Mutations at the interface of an antibody Fv with a MerR family regulator

The surface covered by this antibody Fv belongs to a MerR family DNA-binding transcriptional regulator from Cyanophyceae. It comprises a helical face bearing both basic and acidic side chains, and an adjoining glycine-rich loop between short strands. All structures and binding outcomes described here are computed predictions rather than measurements.

Target sequence: MLLQEKTKQIGTVASLSGVPIKTIRYYEELGLLKASGRTEGGFRLFESDVLSRLHFIKRSQSLGLSLLEIKEFLDVHDQGDLPCEHIKVKLYHVREITYD

Starting Fv: VH: EVQLVESGGGLVQPGGSLRLSCAASGFDEGDYYDHWVRQAPGKGLEWVASIDTFDGVTYYADSVKGRFTISADTSKNTAYLQMNSLRAEDTAVYYCARPDDSIVDGEVLMAYWGQGTLVTVSS VL: DIQMTQSPSSLSASVGDRVTITCRASQSISDDLAWYQQKPGKAPKLLIYSASGLRSGVPSRFSGSRSGTDFTLTISSLQPEDFATYYCQQYYSTPRTFGQGTKVEIK

Predicted complex (target, then binder):
């Protein structure tokens, strides 16, 4: 799993992460991921840290967060900030709804 | 049952214009590379243009740059090829093509094809 | 631009024969090569992607391989329905380019 090169095409990202290409494109559309460039053939390229980011997204979904909530979290985290109380409260409420 | 259907072909004089459409149906929601490929009568395949509908990035063969414009309307699942300043050598069957998301590293592959629309440029 | 040179331009073979078509790229294209089958009056059909990947639903008698810039499509036992023209195509860079095609005729 960790035979990673510097940049990866979307198909390679899907294969290594186990996340379908269409799901990766959807996350990209929502702003959860960003391609770093394109090959000469037009393939979108991602930096290798995209694998860690996908893992976080999938783990957060399994804990009951919506993709919008995950985006808010990632936006704060990407800036080096701490999540606000509003986000923390949503995390607790989402867990409670999921188990009821 | 995915399907691509081209339309808009016909007979046109040199210097004229045509707009081709490629209507997609049955595909999962999302963005795709859409391609146009042409085949002159009795000849091989020639790539014409591509668009990534995610961000609108376009690519053109040198033989059509400045004369043809590829575009897409994702709300209609339709790609277009605007062909201006047509020449006799543009006479061909025009196919549209689209990738299959199940193919790894296949983002730009021409996995699904329409049946083609004939463009004849003749005086 | 990357040129794709196919050989032979045409061939005739009998049902059951092993058929080999080659395609040479003018420069390295990694494994970014596809093979298509086109029957008269029909659109091309993708057979092989990434030099050797078999498209779902394509019979296992079709296979692809790569040696450097040389790529091979093999039909292990030719069937009557394999009468067609075959094209290779590189998708490593733009412009995307096809080989000139190989017409396979059944004796």

Numbering is sequential along each chain. Binder residues are marked VH or VL, and unmarked residues belong to the target. Each step modifies the running best, initially the starting Fv, and is compared with it.

1. The VH Asp52→Gly, VL Arg96→Glu variant is predicted to underperform the running best by a wide margin. The aspartate forms salt bridges with Arg38 and Arg44, and the arginine hydrogen-bonds to the Gly41 backbone. The variant has no reliable pose, and either loss could be responsible.

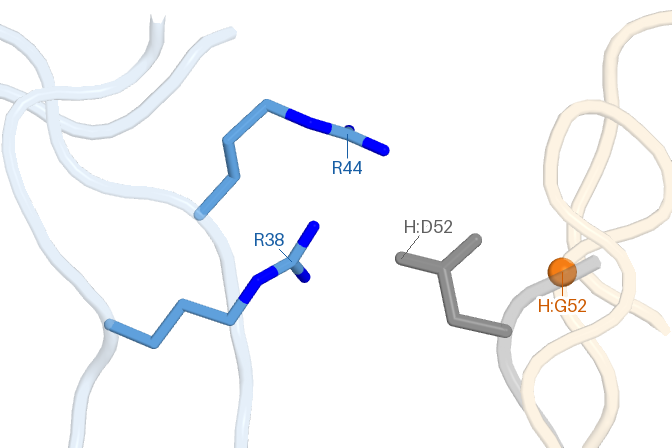
VH Asp52→Gly beside Arg38 and Arg44, with the old side chain gray, the new one orange and target residues blue. These views use one predicted model apiece and draw its polar contacts as dashes; the text counts only contacts that most of the models share.

2. The predicted affinity of the VH Gly30→Ala, VL Arg96→His variant comes out about even. Histidine keeps the hydrogen bond to Gly41, so arginine appears dispensable there. VH position 30 loses only a glancing contact with Lys22, and the VH Glu29 backbone bond to that lysine also lapses. Neither mutation is retained.

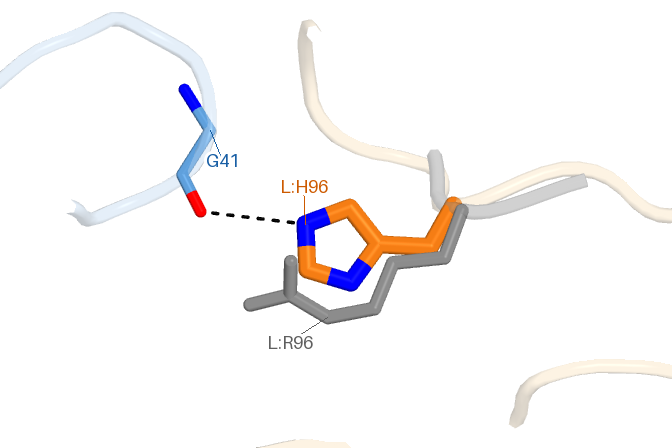
VL Arg96→His beside Gly41.

3. Here VL Tyr91→Ser and VL Thr94→Asn are examined, and predicted binding is diminished. The tyrosine rests against Phe43, while the threonine shares a backbone hydrogen bond with Glu40. Losing the aromatic contact is a plausible cause, but the variant's placement is uncertain.

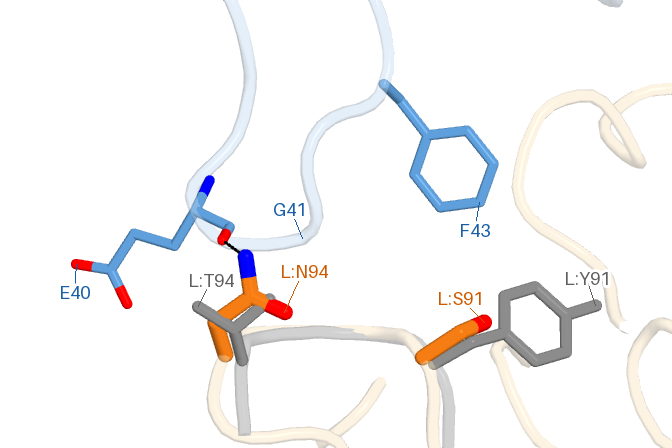
VL Thr94→Asn and VL Tyr91→Ser beside Glu40, Gly41 and Phe43.

4. The VH Tyr32→Ser, VL Thr94→Val variant is predicted to bind better and becomes the running best. Valine, shaped like threonine but nonpolar, keeps the backbone bond to Glu40 and adds packing against Gly41. Serine gives up the tyrosine's hydrogen bond to Lys22 and only grazes Arg25. The VH Glu29 bond to Lys22 and the VH Asp52 bridge to Arg44 also disappear. The new packing may outweigh these losses, though neither mutation is isolated.

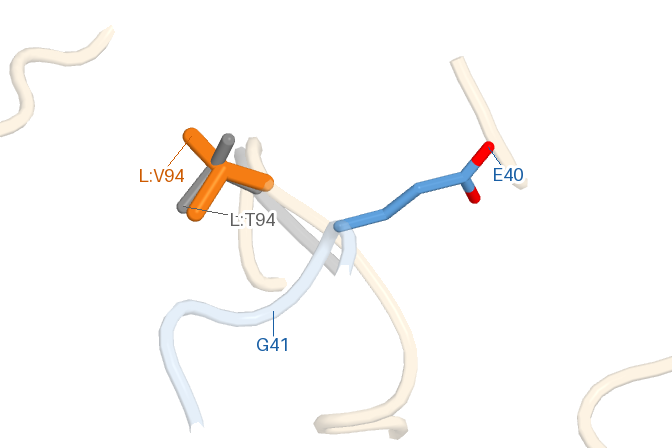
VL Thr94→Val beside Glu40 and Gly41.

5. In the model, the VH Asp55→Trp variant greatly underperforms the running best. A bulky, neutral ring replaces a carboxylate paired with Arg38, and no dependable pose emerges. Lost charge, added bulk or both may be the cause.

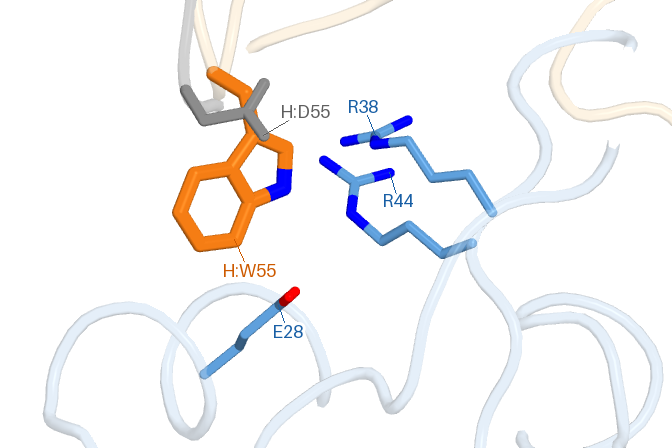
VH Asp55→Trp beside Glu28, Arg38 and Arg44.

6. The computed affinity of the VH Tyr33→Ser, VL Ser93→Asn variant comes out far behind, with its pose unresolved. The tyrosine hydrogen-bonds to Arg38 and the Gly42 backbone and packs against Gly42, a reach that serine probably cannot match. The change at VL Ser93, which lies against Glu40, may also contribute.

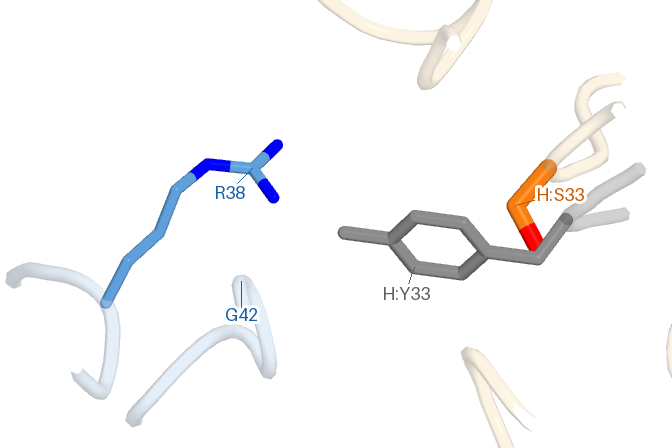
VH Tyr33→Ser beside Arg38 and Gly42.

7. With VH Asp28→Gly and VH Asp55→Ser, predicted binding is weakened and the pose is uncertain. VH Asp28 only brushes Lys22, so the loss of the VH Asp55 salt bridge to Arg38 is the likelier cause. Serine is small, which suggests that bulk alone does not explain step 5.

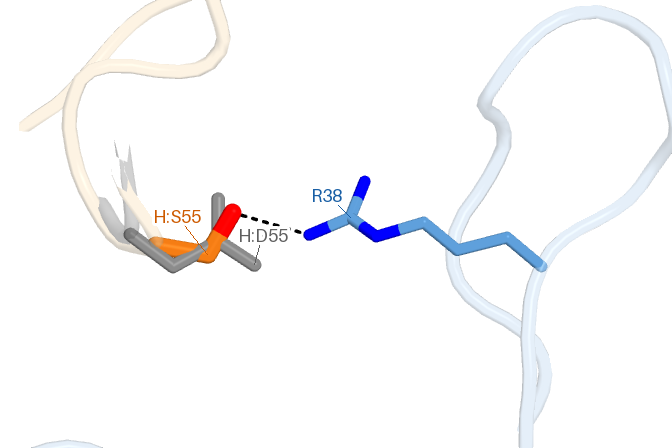
VH Asp55→Ser beside Arg38.

8. The VH Asp52→Trp, VL Ser93→His variant is expected to bind much worse and cannot be placed with confidence. Tryptophan cannot reproduce the aspartate's salt bridge with Arg38 and may crowd the site. The effect of histidine near Glu40 cannot be separated from this.

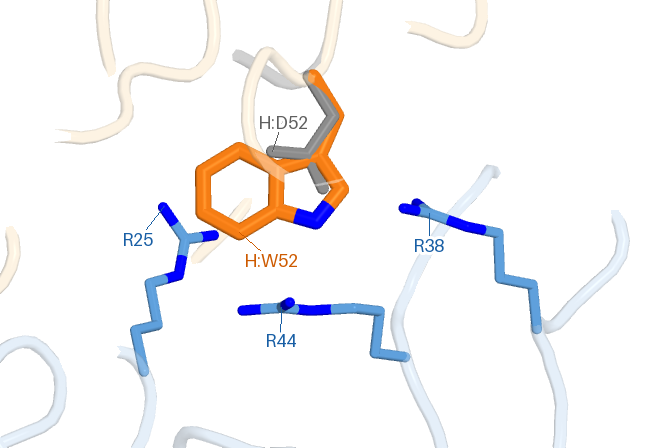
VH Asp52→Trp, laid onto the earlier design's pose, beside Arg25, Arg38 and Arg44.

9. Modelled binding of the VL Ser93→Arg variant parallels the running best. Arginine keeps the packing against Glu40 and adds a salt bridge to it. VH Asp52 regains Arg44, but VH Glu107 loses its bridge to Arg25, and these changes may cancel. The position evidently accommodates a long side chain, although serine is kept.

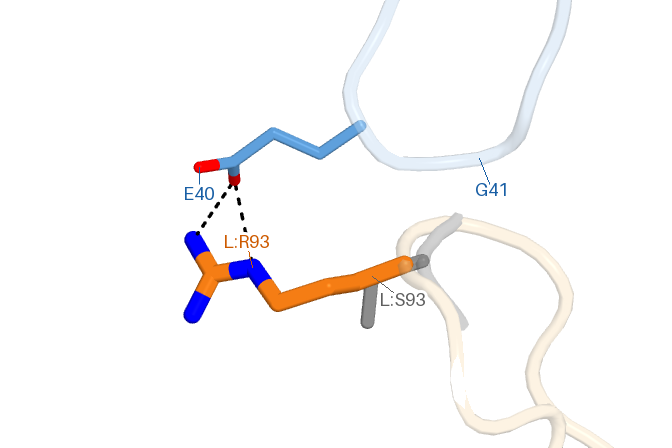
VL Ser93→Arg beside Glu40 and Gly41.

10. The predicted affinity of the VH Tyr33→Thr, VH Tyr59→Phe variant falls far behind, and no reliable pose is found. Threonine is probably too short to link Arg38 and Gly42, despite its hydroxyl. Phenylalanine preserves the ring of VH Tyr59, which packs against Gly42, so suspicion falls mainly on VH position 33.

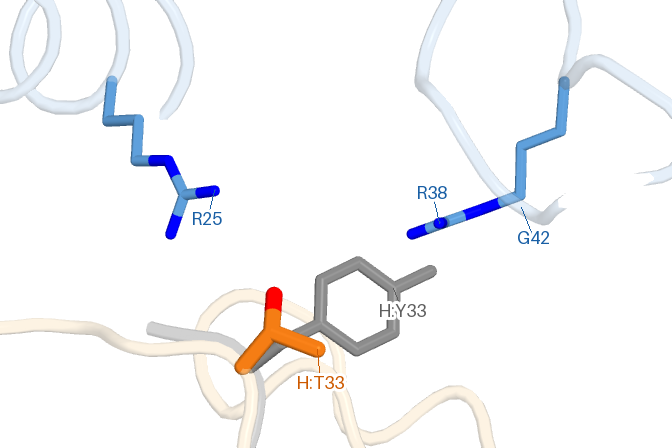
VH Tyr33→Thr beside Arg25, Arg38 and Gly42.

11. Here VH Asp52→Glu is combined with VL Val94→Ala, and computed binding is sharply diminished. Glutamate keeps the charge facing Arg38 but extends it by a methylene, while alanine trims the side chain lying against Gly41. Without a trustworthy pose, either remains a possible cause.

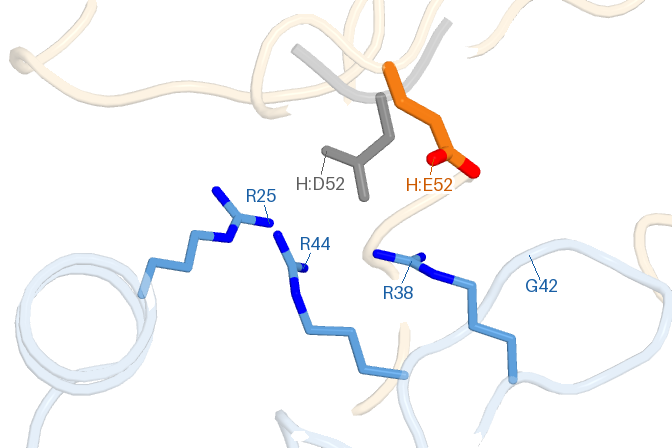
VH Asp52→Glu beside Arg25, Arg38, Gly42 and Arg44.

12. The VH Asp101→Tyr, VH Asp105→Tyr variant is predicted to bind far better and becomes the running best. VH Tyr101 trades a salt bridge with Lys22 for packing across Ile21, Lys22 and Arg25. VH Tyr105 lies against Gly11 and Thr12, replacing hydrogen bonds to Thr12 and a contact with Gln9. Elsewhere, VH Asp28 pairs with Lys22 and VH Asp52 with Arg44, while the VH Asp31 bond to Arg25 and the VL Val94 packing are lost. The rings probably cover this helical surface at less cost in displaced water than carboxylates, though their separate shares are unknown.

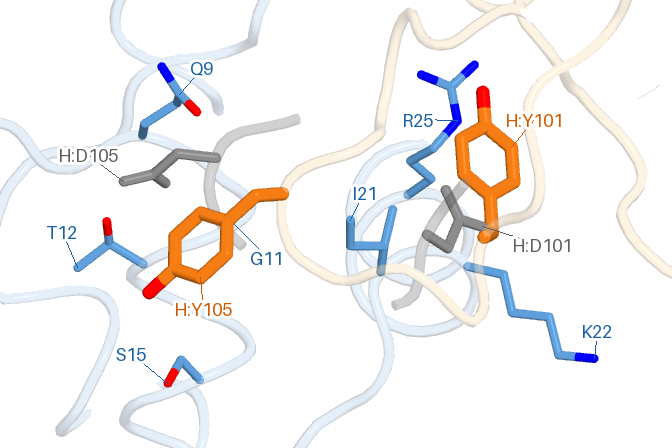
VH Asp105→Tyr and VH Asp101→Tyr beside Gly11, Thr12, Ile21, Lys22 and Arg25.

13. The VH Tyr33→Phe variant is predicted to fall far short of the running best. The ring still packs against Gly42, but the hydrogen bonds to Arg38 and the Gly42 backbone vanish. Since only the hydroxyl is removed, the result points to those bonds, and agrees with steps 6 and 10.

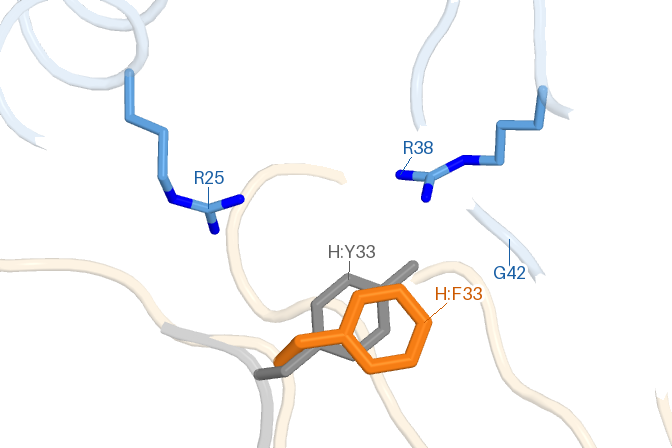
VH Tyr33→Phe beside Arg25, Arg38 and Gly42.

14. The modelled affinity of the VH Phe54→Gln variant comes out ahead, making it the running best. Phenylalanine lies against Glu28, Glu29 and Arg44, whereas glutamine keeps the Glu29 contact and hydrogen-bonds to Arg44. A flexible amide seems to suit this charged patch better than a ring. VL Val94 also recovers its packing against Gly41, while VH Tyr33 loses its packing against Gly42.

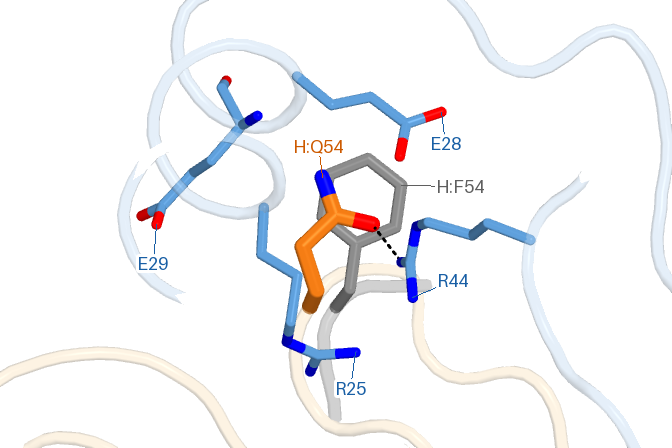
VH Phe54→Gln beside Arg25, Glu28, Glu29 and Arg44.

15. When VH Ser32→Tyr and VH Gln54→Tyr are introduced, predicted binding is reduced. VH Tyr32, like the serine, scarcely reaches Arg25. VH Tyr54 restores the earlier aromatic packing but forfeits the hydrogen bond to Arg44. That loss may be decisive, since new bonds from VH Asp31 and VH Tyr101 to Arg25, and VH Val104 packing against Ser15, do not compensate.

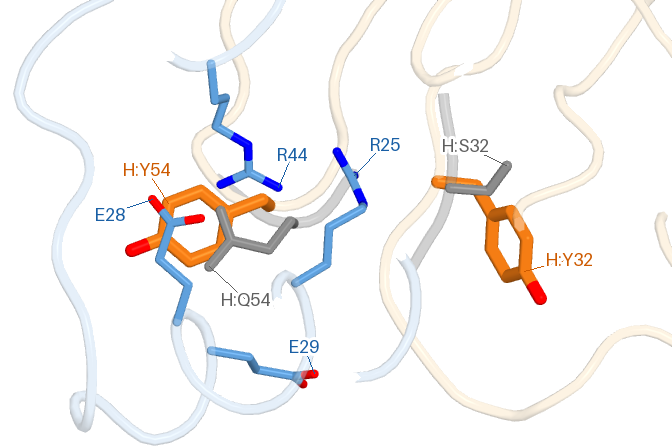
VH Gln54→Tyr and VH Ser32→Tyr beside Arg25, Glu28, Glu29 and Arg44.

16. The VH Asp52→Glu, VH Gln54→His variant is expected to bind much worse. Glutamate preserves the salt bridges that the aspartate now makes with Arg25, Arg38 and Arg44, while histidine touches Glu29 but loses the bond to Arg44. The packing of VH Val57 against Arg38 and VL Val94 against Gly41 lapses, and VH Tyr101 gains a bond to Arg25. These contacts do not fully explain so large a decline.

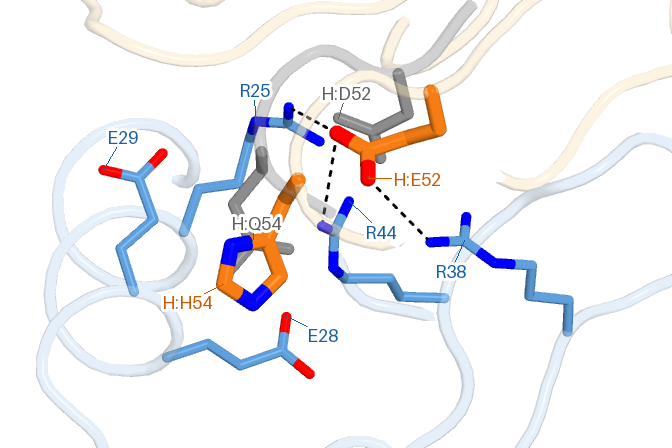
VH Asp52→Glu and VH Gln54→His beside Arg25, Glu29, Arg38 and Arg44.

17. The VH Asp52→Asn, VH Tyr105→Leu variant markedly underperforms the running best in the prediction, with no settled pose. Asparagine keeps the aspartate's size but removes the charge facing the arginine cluster. Leucine replaces the flat ring over Gly11 and Thr12, and either change could matter.

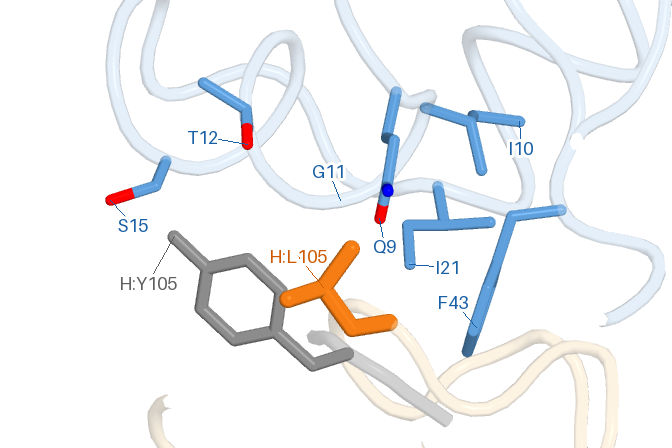
VH Tyr105→Leu beside Gln9, Ile10, Gly11 and Thr12.

18. The computed affinity of the VH Glu29→Asp, VH Asp55→Asn variant comes out far behind. VH position 29 only grazes Lys22 in either form, whereas asparagine reduces the salt bridge with Arg38 to a faint contact. Together with steps 5 and 7, this suggests that VH position 55 needs its charge.

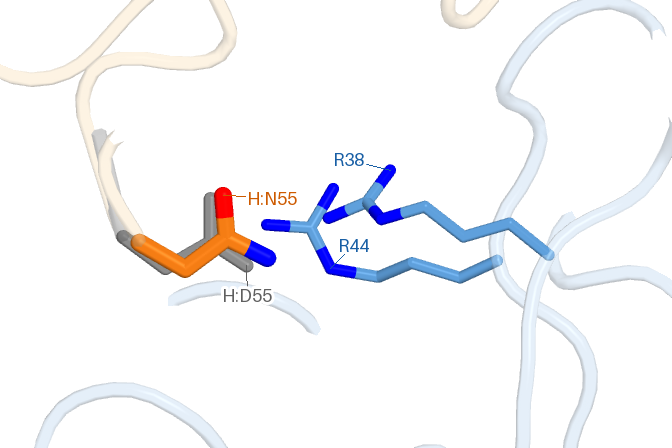
VH Asp55→Asn beside Arg38 and Arg44.

The best design overall is that of step 14, which carries VH Tyr32→Ser, VH Phe54→Gln, VH Asp101→Tyr, VH Asp105→Tyr and VL Thr94→Val. Its interface is modelled with confidence, and it is predicted to bind far better than the starting Fv.

Final Fv: VH: EVQLVESGGGLVQPGGSLRLSCAASGFDEGDSYDHWVRQAPGKGLEWVASIDTQDGVTYYADSVKGRFTISADTSKNTAYLQMNSLRAEDTAVYYCARPDYSIVYGEVLMAYWGQGTLVTVSS VL: DIQMTQSPSSLSASVGDRVTITCRASQSISDDLAWYQQKPGKAPKLLIYSASGLRSGVPSRFSGSRSGTDFTLTISSLQPEDFATYYCQQYYSVPRTFGQGTKVEIK

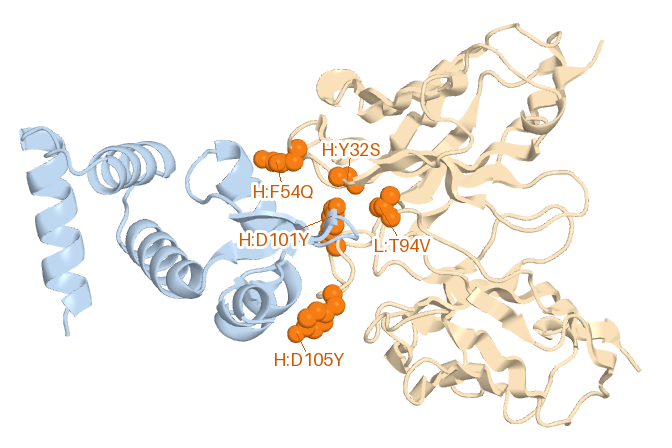
The final complex, with the target pale blue, the binder pale orange and side chains that differ from the start as orange spheres.

The predictions favor a binder that meets Arg25, Arg38 and Arg44 with carboxylates and well-placed polar groups. These are supplied by VH Asp52, VH Asp55, the hydroxyl of VH Tyr33, the amide of VH Gln54 and VH Glu107, which is never mutated. Over Gly11, Thr12 and Ile21, they favor the tyrosine pair at VH positions 101 and 105 rather than aspartates. Along the stretch from Glu40 to Phe43, the preferred design combines backbone hydrogen bonds with packing by VL Tyr91 and VL Val94, while VL positions 93 and 96 tolerate some variation.

The predictions disfavor neutralizing VH Asp55, removing or shortening the reach of the VH Tyr33 hydroxyl, and returning a ring to VH position 54. Every variant replacing VH Asp52, even with glutamate, is also predicted to bind far worse, although each carries a second mutation.